The target was an AraC effector-binding domain-containing protein from Spirochaetota, and the sequence used may be just one domain of it. The binder was a 78-residue minibinder.

Target sequence: MEPLKYSVEVKDLPSLTVAYARHVGPYNQINEAFVRLYRWADPRSLIGAETLHLATYHDDPDVTPTDKLRSSACISVPEGTVVDGDLGLMIIPGGTFAVGHFEIAVEQFGDAWNALMGEWLPSSGYQPDDRMCYEVYLNDHKKHPEKKFIVDICEPVRPL

Starting binder sequence: RVEEIRRVVLEVLREEFPDGEFEVEVRPRPFGGYLARVTVRLNGKEVTLMMYLKNEPLEEIEHYVRYYARRYFRRKLQ

In silico complex, binder last:
Amino acid sequence: MEPLKYSVEVKDLPSLTVAYARHVGPYNQINEAFVRLYRWADPRSLIGAETLHLATYHDDPDVTPTDKLRSSACISVPEGTVVDGDLGLMIIPGGTFAVGHFEIAVEQFGDAWNALMGEWLPSSGYQPDDRMCYEVYLNDHKKHPEKKFIVDICEPVRPL
Amino acid sequence: RVEEIRRVVLEVLREEFPDGEFEVEVRPRPFGGYLARVTVRLNGKEVTLMMYLKNEPLEEIEHYVRYYARRYFRRKLQ
């Protein structure tokens, strides 16, 4: 298997206010939550060029049954945004993150996380921090010639 | 698996710091591997490190933990 091509930048990221739709079930089925989120957001003019599109993951697959795993499809929204229905609002804490930049097929997300956590992190001078990690989607993969995701994987870190 | 990893981490720490006291918590991560919170108390000092441990044979985990014991904990606990 060829190694993934990626780059990593350590930088301070802002706290984000996000509107989210919760997904319960296999993590690879989170797209259904994005559909619900966008259906809510689009009529409210909440999607623009500056909007971040991201996913957060909340449960450990080794101890939580697959059909009960929780994840959230998220978009960044202005402070003060009001949500309704079954949508939620939360703040993702900011701070120092290792940001891995990847161009990958859908089946390679696990490999990408393993590269960041298992290949880059050990010699980086950083340790993981106990804050929320997330994926930021930079393109619409359906429009990519090879249907690839251009994604930033954001792992919270602090210095060794 | 978590218990095996915890045991190996503790065994390495006991070998490298015979007079130390240790706390080791290990949990799996959502996308593979494990996060270990490792605390070493020695000579009146306490140092905690959060370590990412790959899901690999215990021998490889042992080598990784020993590296940090010698390169990180010894410097911090002097």

The site on the target included a helix bearing W113, N114, M117 and G118, strand residues Y57, Q127, P128 and E155, and loops carrying D59, D60, D62, P122, D130 and L160. In the starting complex, the binder's first strand formed salt bridges from R27 to target D130 and from R29 to target E155. The following loop, the other strands and the second helix supplied mostly nonpolar contacts.

All structures and binding outcomes described here were computed by structure prediction, not measured. Each variant was made from the best design so far, called the template, and compared with it. Edits always refer to binder residues.

## Variant 1: P30K/Y68F

P30K/Y68F ranked lower than the template. In the binder's loop, P30 had only grazed the target, whereas lysine lay against target Y27 and Y57. On the second helix, F68 still touched target L160 but lacked the hydroxyl for a hydrogen bond to the P122 backbone. Losing that bond or the proline's rigidity may have outweighed the new packing.

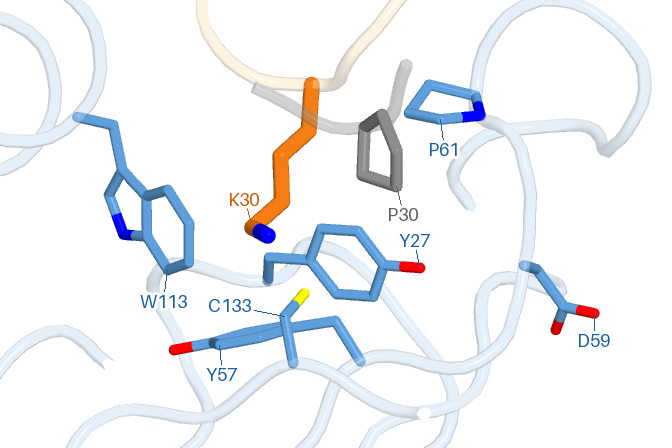
P30K near target Y27, Y57, D59 and P61, with the old side chain in gray, the new one in orange and target residues in blue. Each close-up shows one of several predicted models, with close polar atoms joined by dashes; a bond that most other predictions lack is treated as absent in the text.

## Variant 2: R29E/R37A

With R29E/R37A, the modelled interface deteriorated sharply, and the binder could not be placed reliably. Binder R29 had rested on target M117 and paired with E155, while R37 on the second strand only brushed D130. A glutamate facing E155 would turn attraction into repulsion, a likely cause, although the edits were not separated.

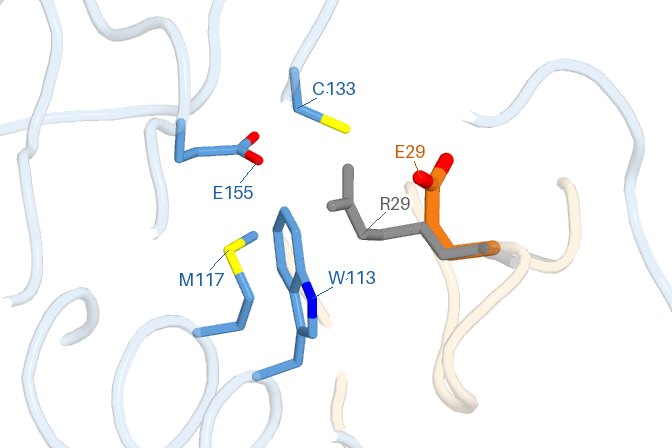
R29E overlaid on the template's pose, near target W113, M117, C133 and E155.

## Variant 3: P28E/F31R

P28E/F31R was expected to hurt binding and gave no dependable pose. Binder P28, on the first strand, had sat against target D60 and D62, where another acid would probably be repelled. F31, in the loop, had met the rings of target Y57 and W113, which may accommodate a charged side chain poorly. Either edit could have been responsible.

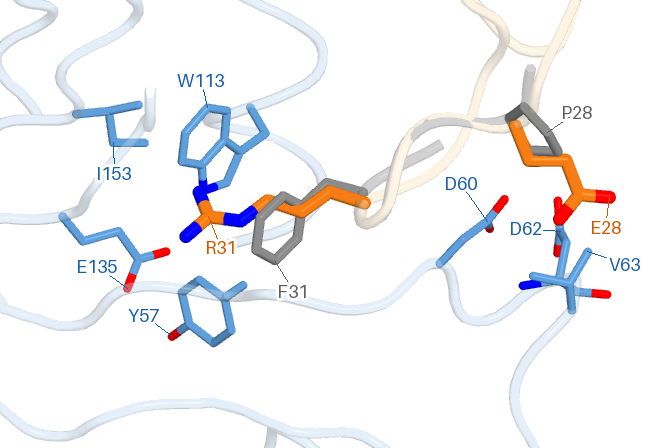
P28E/F31R overlaid on the template's pose, near target Y57, D60, D62 and W113.

## Variant 4: L49M/K54R

L49M/K54R ranked far lower, with the binder's position left uncertain. L49 on the third strand had contacted target Q127, and K54 in the next loop had contacted target G118. Both edits were chemically conservative, and the old contacts did not explain so large a drop.

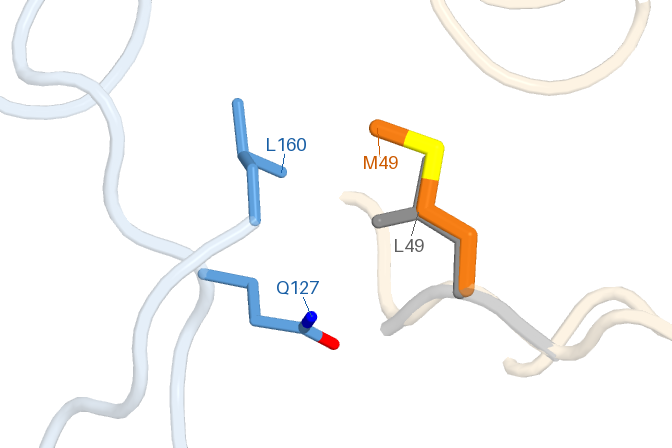
L49M overlaid on the template's pose, beside target Q127 and L160.

## Variant 5: Y64F

Y64F left the ranking about level, so the template stayed. Y64, on the binder's second helix, had been at the fringe of target P122, and phenylalanine made no persistent contact. Despite small packing shifts elsewhere, the hydroxyl appeared to contribute little.

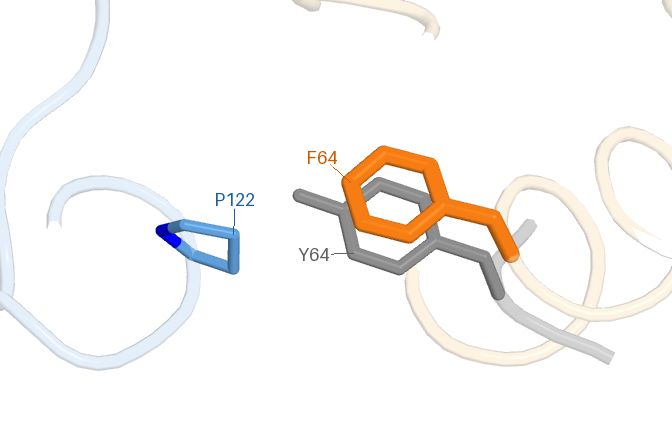
Y64F beside target P122.

## Variant 6: L35V/K54I

The modelled interface deteriorated greatly with L35V/K54I, and no trustworthy pose emerged. Binder L35 had reached from the second strand to target P128, a gap that the shorter valine might not span. Isoleucine also removed the charge and flexibility of K54 beside target G118. This pair could not show which mattered more.

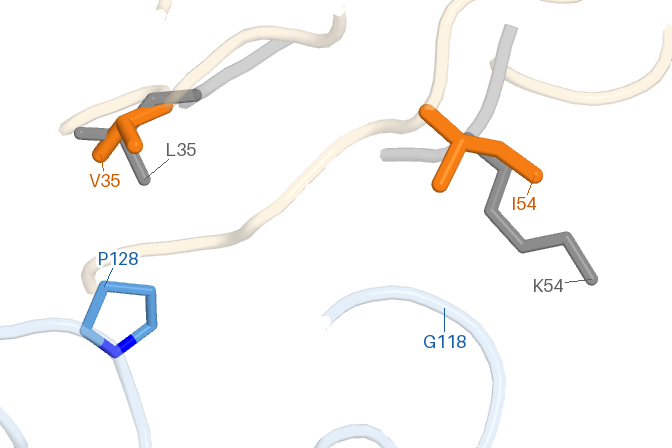
L35V/K54I near target P128 and G118.

## Variant 7: Y72H

Y72H ranked higher and became the template. On the binder's second helix, histidine kept the tyrosine's contact with target L160, and binder M50 gained packing against target P128. The smaller ring may have let the neighboring strand settle closer.

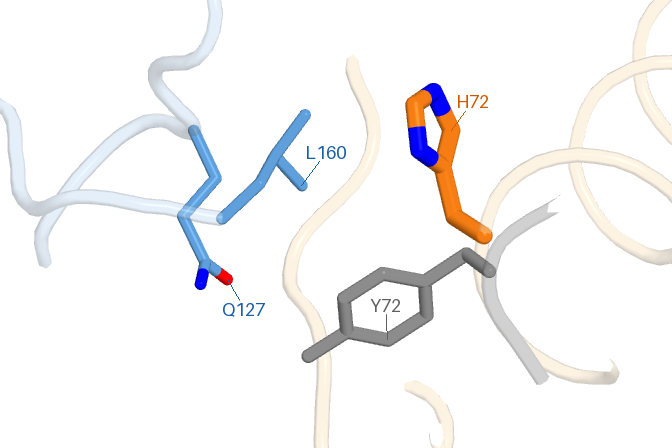
Y72H near target Q127 and L160.

## Variant 8: R27N/Y52F

R27N/Y52F was expected to make little difference and was not kept. Asparagine gave up the salt bridge from binder position 27 to target D130, while F52 on the third strand covered target M117 and G118 as tyrosine had. Unless the edits offset each other, neither that bridge nor the hydroxyl was essential here.

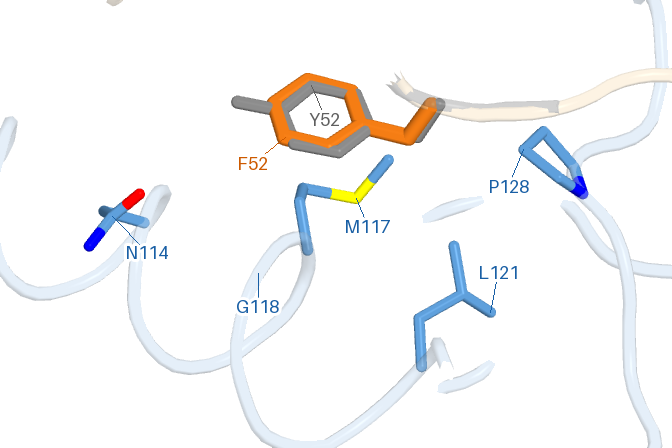
Y52F near target N114, M117 and G118.

## Variant 9: F31P

F31P ranked about the same, leaving the template unchanged. Proline took over the loop's contacts with target Y57 and W113, suggesting that a compact nonpolar ring could serve as well as an aromatic one. Binder R29 gained a hydrogen bond to the target R131 backbone but lost M117, and binder Y52 lost G118.

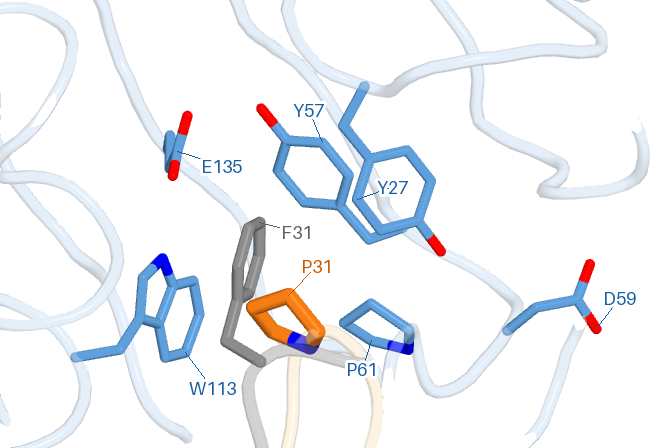
F31P near target Y27, Y57 and W113.

## Variant 10: R29Q/K54A

R29Q/K54A was expected to hurt considerably, and the prediction found no convincing placement. Glutamine can form hydrogen bonds but could not replace binder R29's salt bridge to target E155. Alanine also removed most of the side chain that had touched target G118, so the lost bridge was only one possible cause.

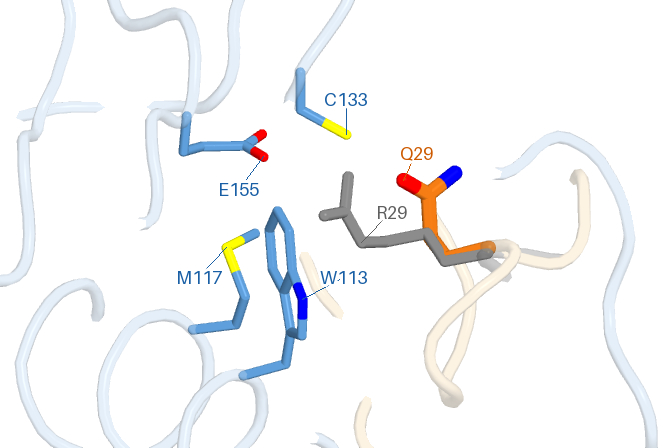
R29Q overlaid on the template's pose, near target M117 and E155.

## Variant 11: R29V

R29V ranked far below the template and had no reliable pose. Valine offered neither a positive charge for target E155 nor arginine's long reach across M117. As a lone edit, it showed how heavily the predicted interface depended on binder position 29.

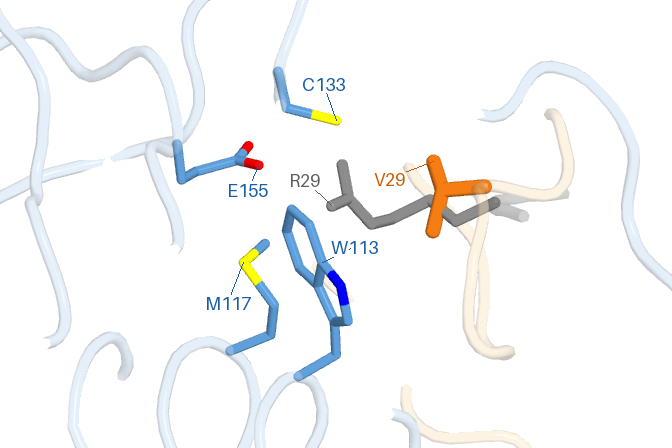
R29V overlaid on the template's pose, near target W113, M117 and E155.

## Variant 12: R29H/F31P

R29H/F31P made the modelled interface deteriorate severely, leaving the docking unresolved. F31P alone had been tolerated against target Y57 and W113, which pointed to R29H. Histidine is shorter than arginine and mostly uncharged at neutral pH, so it was probably a poor partner for target E155.

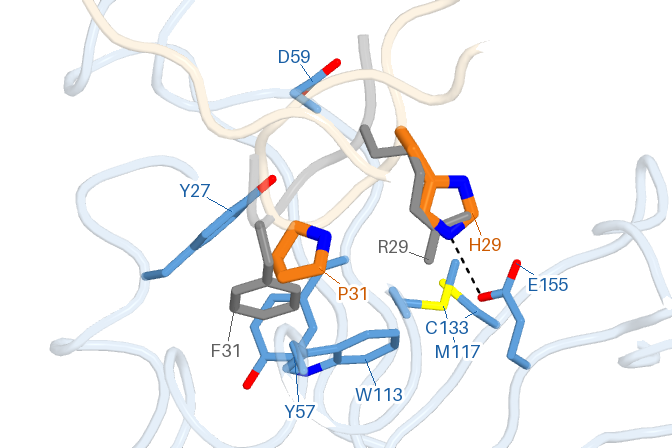
R29H/F31P near target Y57, W113, M117 and E155.

## Variant 13: F31P/Y52W

The modelled interface improved with F31P/Y52W, and both edits entered the template. Binder P31 retained target Y57 and W113, and W52 lay over M117 and G118. Glycine has no side chain, so it leaves room on a helix for a broad ring. Since F31P alone had been neutral, the tryptophan probably drove the gain.

The binder's second helix also engaged further: Y64 met target P122, H72 formed a hydrogen bond to the P122 backbone, and K76 reached L160. Meanwhile, binder R29 lost contact with M117, and K54 with G118.

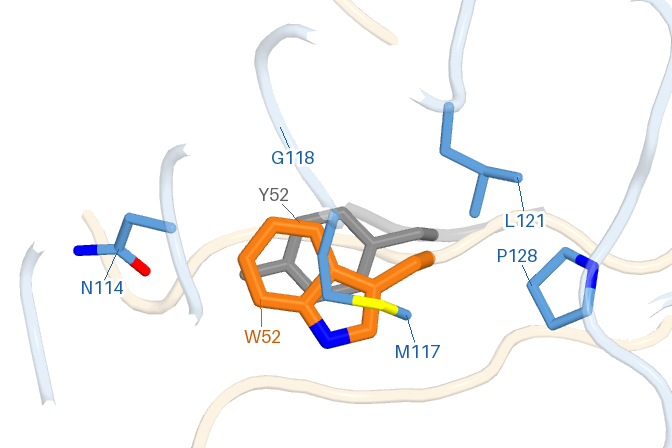
Y52W near target N114, M117, G118 and L121.

## Variant 14: R29K/Y64V

R29K/Y64V was expected to help, and it was carried forward as the template. Lysine preserved the salt bridge to target E155 and regained packing on M117, without arginine's hydrogen bond to the R131 backbone. V64 no longer held target P122, but binder Y67 and Y68 now did, and binder N55 reached target D62. The smaller valine may have let the helix reseat, though neither edit was tested alone.

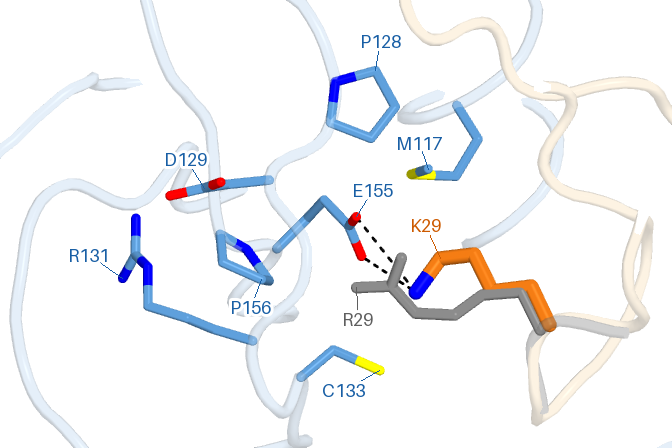
R29K near target M117, R131 and E155.

## Variant 15: P31R/L35S

P31R/L35S ranked much lower, and its binding mode was uncertain. Arginine again replaced a nonpolar binder residue facing target Y57 and W113, while small, polar serine replaced the leucine on target P128. Both plausibly weakened nonpolar packing, in unknown proportions.

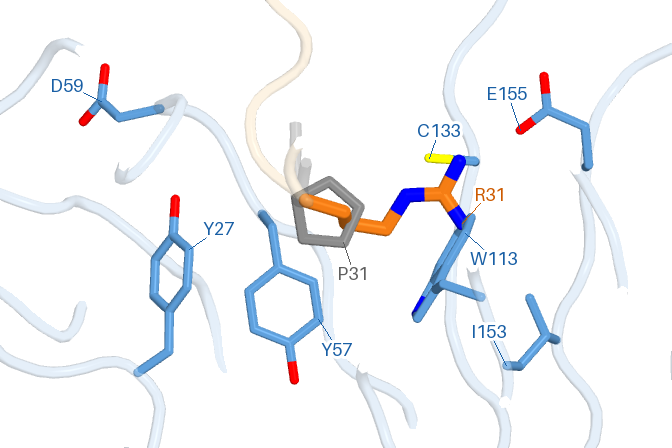
P31R overlaid on the template's pose, near target Y27, Y57 and W113.

## Variant 16: L35V

On its own, L35V caused a large deterioration in the modelled interface. Valine only skimmed target M117 and P128, where leucine had rested firmly on P128. Binder M50 lost its backbone hydrogen bond to target Q127, L49 lost L160, and Y67 lost P122. New contacts, including binder Y34 with target D62, did not compensate. Leucine's extra reach seemed to keep the binder's sheet properly seated.

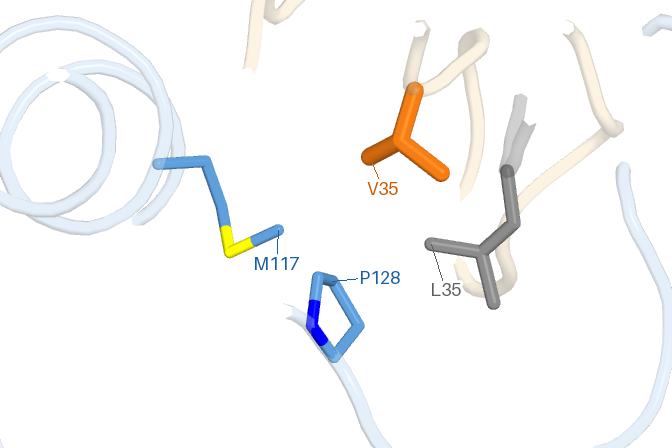
L35V beside target M117 and P128.

## Variant 17: R27N/H72V

R27N/H72V was expected to hurt binding substantially. Neither new side chain kept a stable hold on the target. Position 27 lost its bridge to D130, position 72 lost both the P122 backbone hydrogen bond and L160, and binder L49 also came away from L160. R27N had been tolerated in variant 8, making H72V the likelier cause, although the template had since changed.

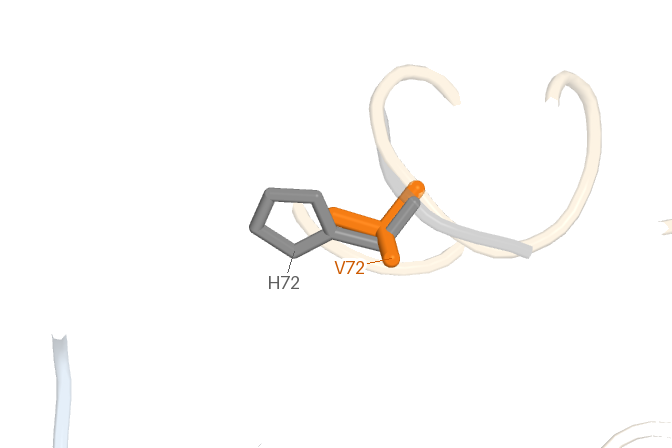
H72V with the template binder overlaid on the variant's pose, and no target residue near enough to draw.

## Variant 18: L35W/W52Y

L35W/W52Y fell far in the ranking and yielded no credible pose. Tryptophan may have been too bulky for the space binder L35 filled against target P128. Tyrosine also offered less surface than W52, which in this template spanned target N114, M117 and G118.

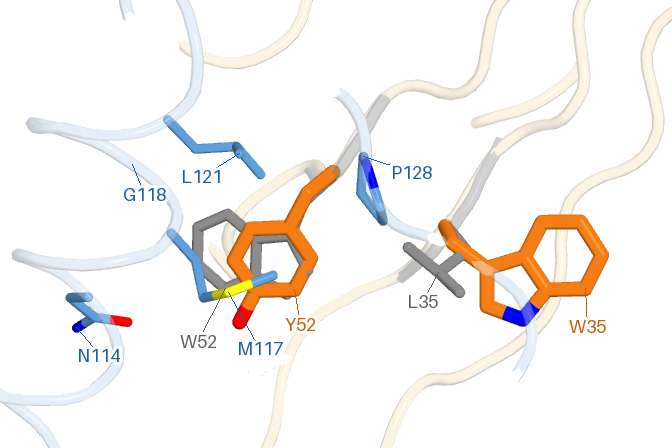
L35W/W52Y overlaid on the template's pose, near target N114, M117, G118 and P128.

## Variant 19: W52Y

W52Y alone ranked lower than the template. Tyrosine kept target M117 but lost N114 and G118, supporting the idea that the larger ring covered this helix better. The drop was milder than in variant 18, suggesting that L35W had added harm of its own.

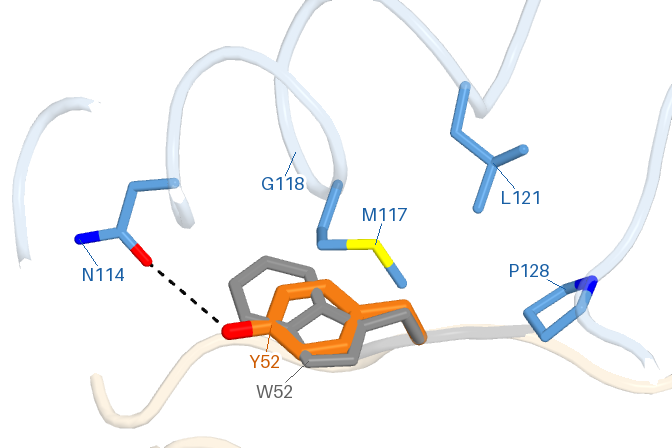
W52Y near target N114, M117 and G118.

## The resulting design

The best design was variant 14, which carried R29K/F31P/Y52W/Y64V/Y72H. It ranked far higher than the starting binder, and its interface was predicted with confidence.

Final binder sequence: RVEEIRRVVLEVLREEFPDGEFEVEVRPKPPGGYLARVTVRLNGKEVTLMMWLKNEPLEEIEHVVRYYARRHFRRKLQ

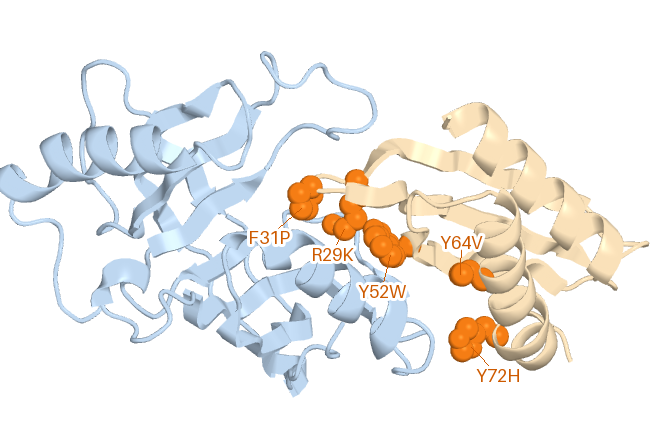
The whole final complex, with the target in pale blue, the binder in pale orange and the side chains that differ from the start as orange spheres.

The predictions favored a long, positively charged side chain at binder position 29, either lysine or arginine, to pair with target E155. They favored leucine at 35 against target P128, and tryptophan at 52 across N114, M117 and G118. Histidine was preferred at 72, where it touched target L160 and bonded to the P122 backbone. Position 31 accepted a nonpolar ring, proline or phenylalanine, against target Y57 and W113. Binder M50's backbone bond to Q127 and the packing of Y67 and Y68 on P122 supported these contacts, while positions 27 and 64 appeared more forgiving.

The predictions argued most clearly against removing the charge at 29, shortening 35 to valine and reducing 52 from tryptophan to tyrosine. Evidence from paired edits only also cautioned against an acid at 28 near target D60 and D62, arginine at 31, serine or tryptophan at 35, valine at 72 and replacement of K54.